The target is an EF-hand domain-containing protein from Bacillota, possibly a single domain of it: MTFALETIKLQQLAAIQELQKCNQFTEKFGLTLTEEQIQRLVNERFETLQENGRIEFGEGVLKKLVYAFCSSPYLYQFDYEDTIAALQETFYYFKNESDDRLSDDELITFMKQTFDGKAQGSLEYLAETSLEELCRNARYGYKLDEGESL

The starting design is a 74-residue minibinder: GEKTLVYRFRVEAENDDGEKETFHLVIRFPNASKFSSSEEIKKLVKESVEFLIKRKSKNKNNFKPVKIELVYVR

Predicted complex (target, then binder):
């Protein structure tokens, strides 16, 4: 086992523990992940990264995706795990598309705004959204009709 | 933003048959202060490049890196 792979495995164990803690927060939205679902999501992170030509050391993005999306009116318990997995895949696609110029927090915010807005909860629509449209939607898609500024 | 370092590499690789291929790879580190030395970081980069090349070539042709160029750090 290489040093890099050993480090990644230790970080995966920590990520499982962090996602387990998220249930205490997300259950008020009717959303919980079982231990088995959490293990699958964390295992899929490594595969998703490799498919995108990436290795990442650290906590990863799953916790941030869960916190950002759990309040969405389009996220339901019956496809919760699959939705988070698809969002992680789409997230890394956009990271690569932008040459990492968008921070994690910016990209997650933009994805959430499009997901709740123009995408109307469609993962396919979100995944097919261009980077330019994603950024444009963030500027205009969530303003109130009558002059609210962010 | 996250206080992480994202390194993008352009890697030229060659196999035992003399075939050449270029790989584009990304390695992200958390805050650099979490590593004990620059040698630890260099080791992680080297191992990560070798691993990703092997993964992206799907373990065929036994490609090995011959040149590693840093494209950006974010």
């Amino acid at each position: 086992m290489t040093f890099a792979l050993e480090t990644i495995k230790l970080q995966q164990l920590a990520a499982i523990q962090e996602l387990q803690k998220c249930n205490q927060f997300t259950e008020k939205f009717g959303l919980t992940l079982t231990e088995e679902q959490i293990q699958r999501l964390v295992n899929e992170r490594f595969e998703t990264l490799q498919e995108n030509g990436r290795i990442e050391f650290g906590e990863g993005v799953l916790k941030k995706l869960v916190y950002a999306f759990c309040s969405s009116p389009y996220l339901y318990q019956f496809d919760y795990e699959d939705t988070i997995a698809a969002l992680q895949e789409t997230f890394y696609y956009f990271k690569n598309e932008s040459d990492d110029r968008l921070s994690d927090d910016e990209l997650i915010t933009f994805m959430k705004q499009t997901f709740d807005g123009k995408a109307q909860g469609s993962l396919e629509y979100l995944a097919e959204t261009s980077l330019e449209e994603l950024c444009r939607n963030a500027r205009y898609g969530y303003k109130l009709d009558e002059g609210e500024s962010l | 933003g996250e206080k992480t370092l994202v390194y993008r590499f352009r890697v030229e690789a060659e196999n035992d048959d003399g075939e050449k291929e270029t790989f584009h790879l990304v390695i992200r580190f958390p805050n650099a202060s979490k590593f004990s030395s620059s040698e630890e970081i260099k080791k992680l980069v080297k191992e990560s490049v070798e691993f990703l090349i092997k993964r992206k070539s799907k373990n065929k042709n036994n490609f090995k890196p011959v040149k590693i160029e840093l494209v950006y750090v974010r």

At the centre of the site, the binder's second strand pairs with target residues Gly53 to Phe57 through backbone hydrogen bonds. The binder's helix covers a largely hydrophobic surface that includes target Phe3, Ala4, Ile55 and Phe57, while its first and third strands meet the target's charged loop of Asp99, Asp100 and Arg101.

All structures and outcomes here are computed rather than measured, with each effect judged by comparing predicted interfaces. Each candidate is made from and compared with the template, the best design so far.

## Candidate 1: L25I

Binder Leu25, on the second strand, only grazes target Gly53. The predicted outcome of L25I is no real change in binding. Isoleucine makes the same glancing contact, so moving the side chain's branch point probably alters little that the target meets. The starting design remains the template.

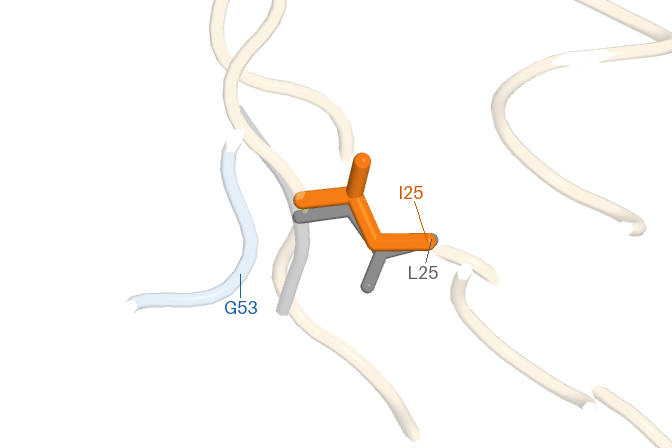
L25I is shown beside target Gly53, with the old side chain in gray, the new one in orange and the target in blue. The close-ups each come from a single predicted structure, whose polar contacts are dashed; the description keeps to bonds found in a majority of the models.

## Candidate 2: L44W and E47D

On the binder's helix, Leu44 rests against target Phe3, Ala4 and Phe57, while Glu47 touches Phe3 and hydrogen-bonds to the backbone of Phe3 and Ala4. With L44W and E47D in place, the target is predicted to be engaged far worse than by the template.

No reliable bound arrangement emerges. Tryptophan may be too bulky, or aspartate too short to reach the backbone, but the pair cannot separate these explanations. Neither mutation is kept.

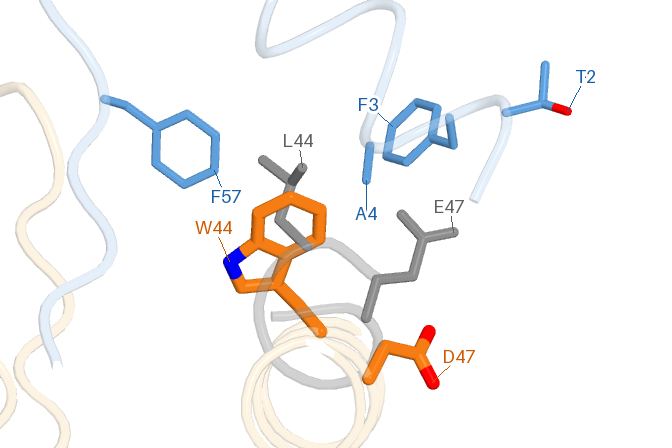
L44W and E47D are shown with target Thr2, Phe3, Ala4 and Phe57.

## Candidate 3: L44F

Binder Leu44, among target Phe3, Ala4 and Phe57, now changes alone. Relative to the template, L44F makes the modelled interaction weaker.

Phenylalanine reaches Ala4 and Phe57 but loses Phe3. Elsewhere in the binder, Glu40 loses its packing and Glu47 its hydrogen bond with target Phe3, and Ile27 parts from target Phe57. The rigid ring seems to disturb a fit that suits leucine, which stays.

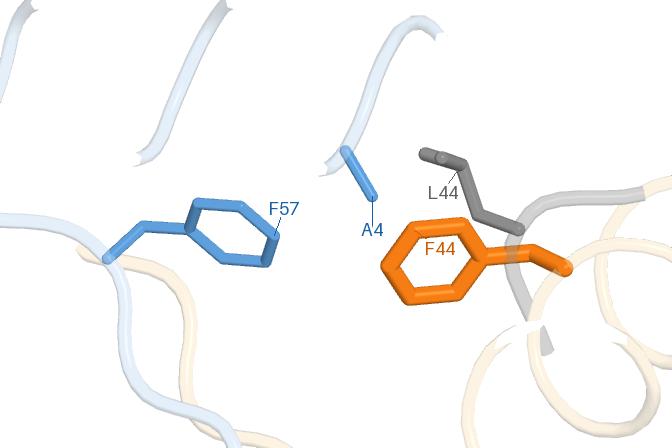
L44F is shown with target Ala4 and Phe57, with the old binder overlaid on the new pose.

## Candidate 4: R8V

Arg8, on the binder's first strand, forms a salt bridge with target Asp99. R8V, when placed in the template, shifts predicted binding sharply for the worse.

The variant cannot be placed on the target with confidence. Valine favors strands but is short and uncharged, so loss of the salt bridge is the likely cause. The mutation is dropped.

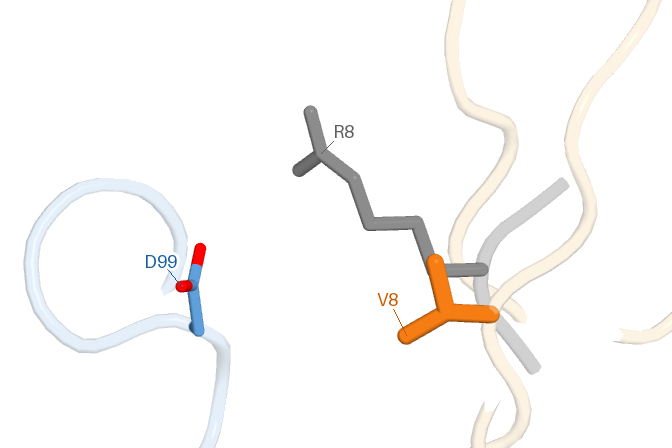
R8V is shown near target Asp99, with the variant overlaid on the earlier design's pose.

## Candidate 5: R74E

Binder Arg74 ends the third strand. It hydrogen-bonds to the backbone of target Asp99 and lies against Asp100 and the similarly charged Arg101. The computed outcome of R74E is a loss of binding.

Glutamate merely brushes Asp100. Binder Tyr72 loses its packing with Asp99 and its hydrogen bond to Asp100, although binder Arg8 gains a salt bridge to Asp100. Reversing the charge may simply trade repulsion from Arg101 for repulsion from the aspartates. Arg74 stays.

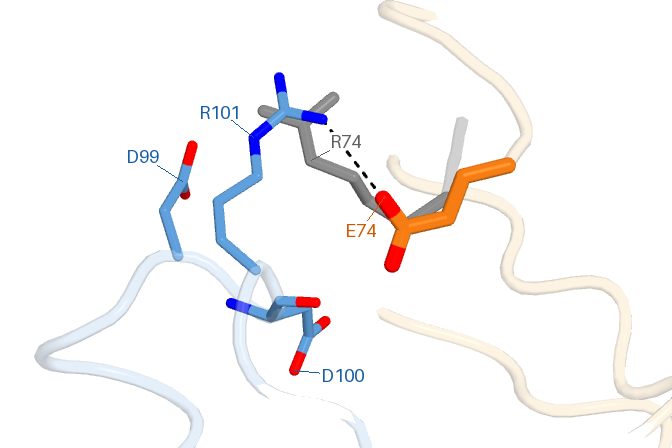
R74E is shown with target Asp99, Asp100 and Arg101.

## Candidate 6: R8K and T22I

Binder Arg8 pairs with target Asp99, whereas Thr22, on the binder's second strand, has no lasting target contact. With R8K and T22I in place, the target is predicted to be engaged better than by the template.

Lys8 preserves the salt bridge, and Ile22 remains off the interface. The contacts do not explain the gain, and neither mutation can take the credit alone. Both enter the new template.

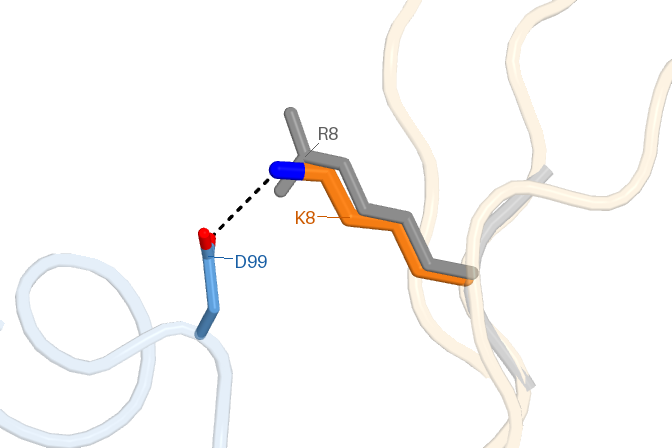
R8K is shown with target Asp99.

## Candidate 7: R74Y

An aromatic residue replaces binder Arg74, which lies along the target loop from Asp99 to Arg101. Relative to the template, R74Y makes the predicted interaction weaker.

Tyrosine keeps the backbone hydrogen bond and loop packing, and adds target Gly141. However, the binder shifts: its Lys8 gains a salt bridge with Asp100, while its Tyr72 loses packing with both aspartates and a hydrogen bond to Asp100. Both replacements of Arg74 cost Tyr72 contacts, suggesting that arginine helps seat this strand. The template is unchanged.

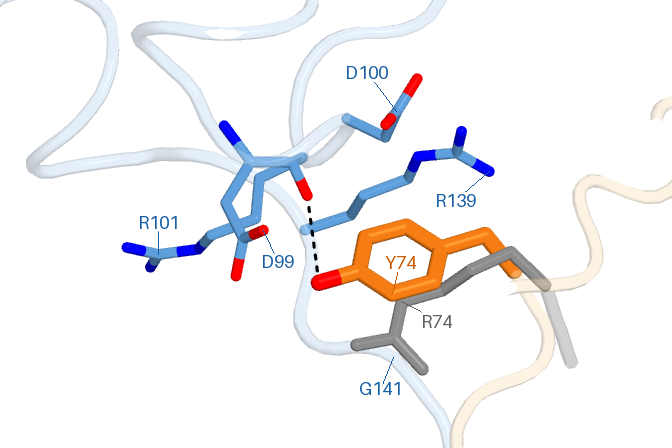
R74Y is shown with target Asp99, Asp100, Arg101, Arg139 and Gly141, with the old binder overlaid on the new pose.

## Candidate 8: V6K

Val6, on the binder's first strand, sits against target Asp100. The V6K variant is expected to bind about as tightly as the template.

Lysine touches Asp100 without forming a salt bridge and comes close to target Lys95, while binder Phe29 loses contact with target Phe57. Among these mixed charges, attraction and repulsion may cancel. Val6 is retained.

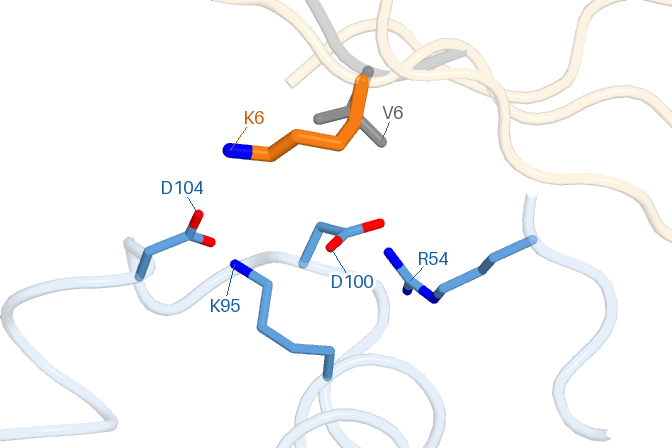
V6K is shown with target Arg54, Lys95, Asp100 and Asp104.

## Candidate 9: I27Q and P30W

On the binder's second strand, Ile27 contacts target Phe57, and Pro30 contacts Phe57 and Gly58. Placed together in the template, I27Q and P30W shift computed binding unfavorably.

Trp30 gains a backbone hydrogen bond with Phe57 and spreads over target Glu56, Phe57, Gly58 and Gly60, but Gln27 only skims target Ile55 and Phe57. Lost hydrophobic packing at position 27 may outweigh the additions, though the tryptophan could also carry a cost. Neither is kept.

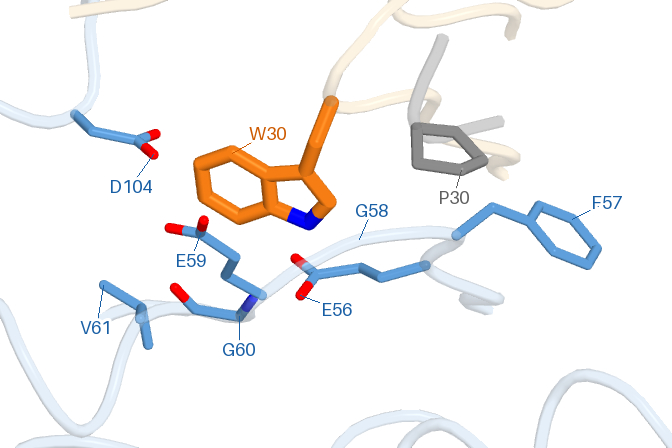
P30W is shown with target Glu56 through Val61 and Asp104.

## Candidate 10: P30I

Binder Pro30, beside target Phe57 and Gly58, changes alone. The predicted outcome of P30I is a gain in binding.

Ile30 trades proline's packing for a backbone hydrogen bond with Phe57. Binder Phe35, Lys43 and Ser48 also pick up contacts with target Phe57, Phe3 and Ile55, respectively. Proline has no backbone amide hydrogen to donate, so replacing it probably extends the strand pairing. Trp30 makes the same bond in the previous candidate, so the bond does not guarantee a gain. P30I joins the template.

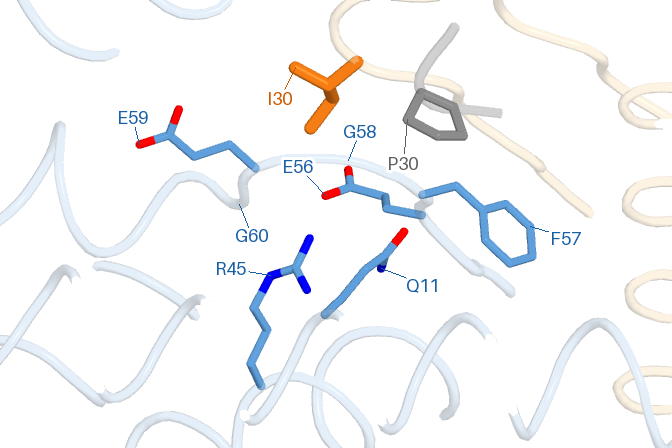
P30I is shown with target Gln11, Arg45 and Glu56 through Gly60.

## Candidate 11: F51H

In the current template, Phe51 on the binder's helix touches target Met1, Phe46, Gln50 and Ile55. With F51H in place, modelled engagement of the target improves.

Histidine keeps the Ile55 contact and hydrogen-bonds to Gln50, which loses its hydrogen bond with binder Arg55. Binder Glu47 also gains contact with target Thr2. A smaller ring that can both pack and hydrogen-bond appears to suit this partly polar spot. F51H is carried forward.

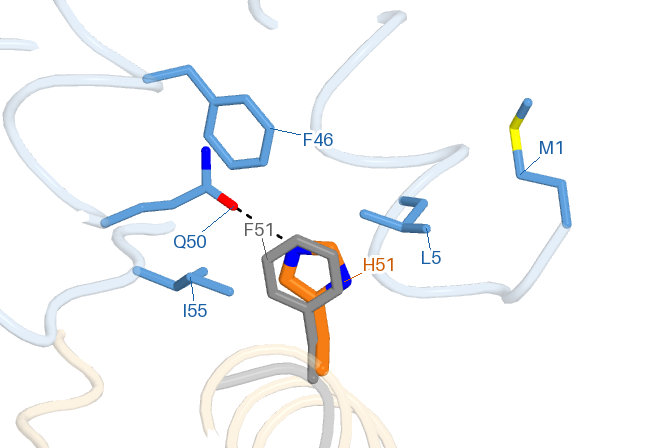
F51H is shown with target Met1, Leu5, Phe46, Gln50 and Ile55.

## Candidate 12: F29L

Binder Phe29, on the second strand, leans against target Phe57. Relative to the template, F29L makes the computed interaction weaker.

Leucine still touches Phe57, and binder Glu47 gains packing with target Ala4, so the contacts alone do not account for the loss. An aromatic ring may fit Phe57 more closely or support the binder's fold better. Phe29 stays.

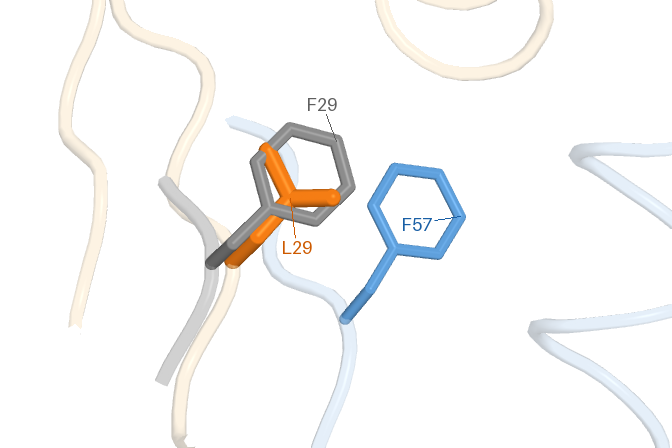
F29L is shown with target Phe57.

## Candidate 13: E12Y and V71I

Neither Glu12 on the binder's first strand nor Val71 on its third makes a consistent target contact. The variant carrying E12Y and V71I is predicted to bind far less tightly than the template.

The new residues also stay off the interface, yet the binder moves. Its Lys8 loses the salt bridge with target Asp99, and its Arg28 replaces Val26 as backbone partner of target Gly53. This suggests that the strand pairing slips, through an indirect effect of either or both mutations. Both are discarded.

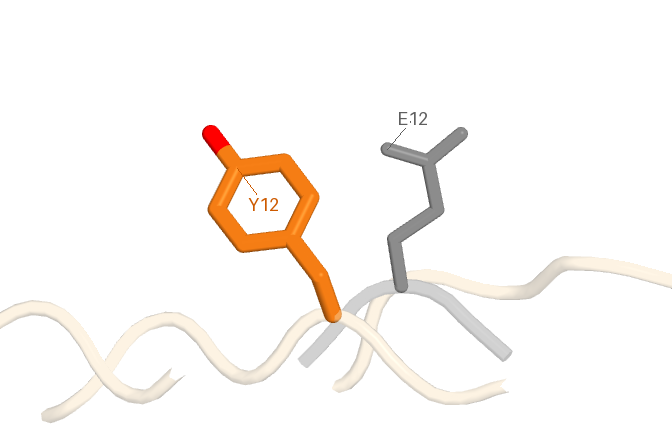
E12Y is shown with the old binder overlaid on the new pose and no target residue near enough to draw.

## Candidate 14: R28K

Binder Arg28 pairs through its backbone with target Ile55 and Phe57. Its side chain forms salt bridges with target Glu56 and Asp104, close to target Arg54 and Lys95. R28K, when placed in the template, shifts predicted binding unfavorably.

Lysine retains the backbone bonds and salt bridges, so the contacts offer no clear explanation. Arginine's broad guanidinium group may span the acidic partners with better geometry. Arg28 remains.

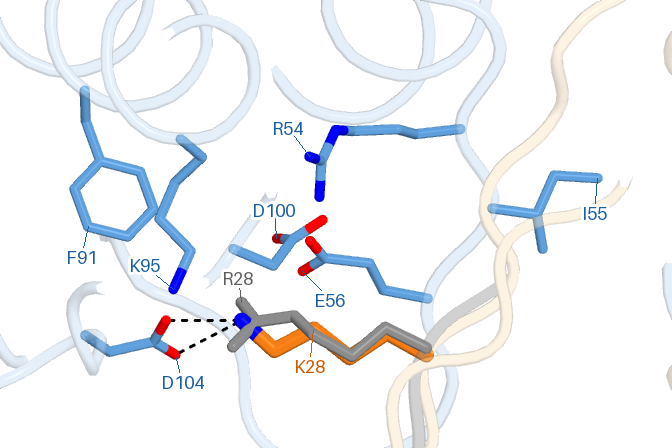
R28K is shown with target residues including Arg54, Glu56, Lys95 and Asp104.

## Candidate 15: E12Y

Binder Glu12, which has no regular partner on the target, now changes alone. The computed outcome of E12Y is a large loss of binding.

Tyr12 has no regular partner either, but the binder's helix loses contacts: Glu47 with target Thr2 and the Phe3 backbone, and Ser48 with target Ile55. E12Y is therefore costly even without V71I, perhaps by indirectly changing how the helix sits. It is not kept.

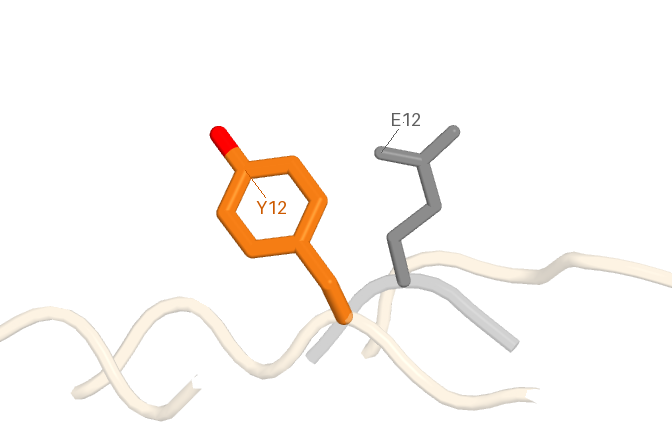
E12Y is shown with the old binder superimposed on the new pose and no target residue within drawing range.

## Candidate 16: E12Y and R55H

Binder Glu12 lies off the interface, while Arg55 on the binder's helix touches target Gln50 and forms a salt bridge with the target's Glu47. With E12Y and R55H in place, the target is predicted to be engaged about as well as by the template.

Tyr12 remains out of steady contact. His55 touches Gln50 and hydrogen-bonds to target Glu51, and binder His51 gains contact with target Phe46. Comparison with E12Y alone indicates that R55H offsets its cost, possibly by reseating the helix. R55H is untested by itself, and the template stands.

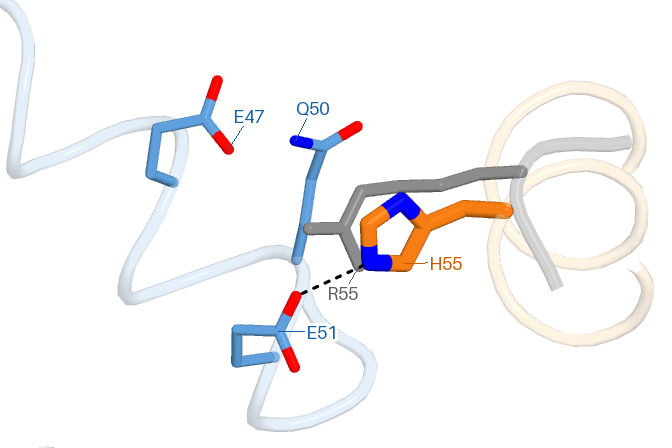
R55H is shown with target Glu47, Gln50 and Glu51.

## The final design

The best design carries R8K, T22I, P30I and F51H. It has a confidently modelled interface and is predicted to bind far better than the starting design.

Its sequence is: GEKTLVYKFRVEAENDDGEKEIFHLVIRFINASKFSSSEEIKKLVKESVEHLIKRKSKNKNNFKPVKIELVYVR

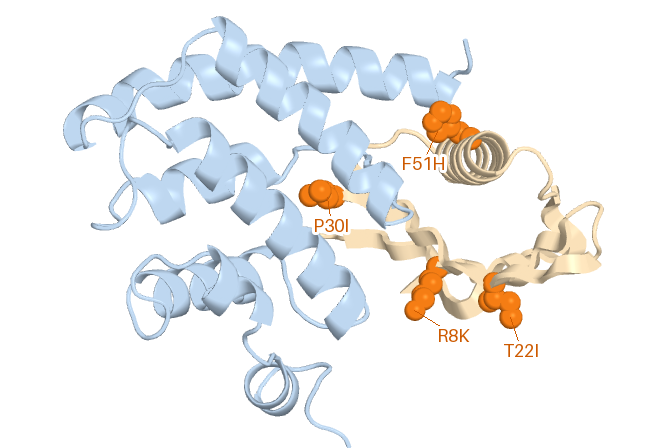
The whole final complex is shown with the target in pale blue, the binder in pale orange and the side chains that differ from the start as orange spheres.

## What the predictions favor

At the centre, the predictions favor a binder strand whose positions 26, 28 and 30 pair with the backbone of target Gly53, Ile55 and Phe57. Isoleucine, with its free backbone amide, is preferred to proline at position 30. Hydrophobic Ile27 and aromatic Phe29 cover target Phe57, and arginine is preferred to lysine at position 28, facing target Glu56 and Asp104.

On the binder's helix, the favored design has a moderately sized Leu44 against target Phe3, Ala4 and Phe57, Glu47 bonded to the nearby target backbone, and a small polar ring, His51, at target Gln50. At the target's charged loop, it has a positive side chain at binder position 8 for Asp99, supported by binder Tyr72 and Arg74.

The predictions argue against large aromatics at binder position 44, leucine at 29, valine at 8, and glutamate or tyrosine at 74. Positions away from the interface also call for care: tyrosine at 12 is tolerated here only alongside His55.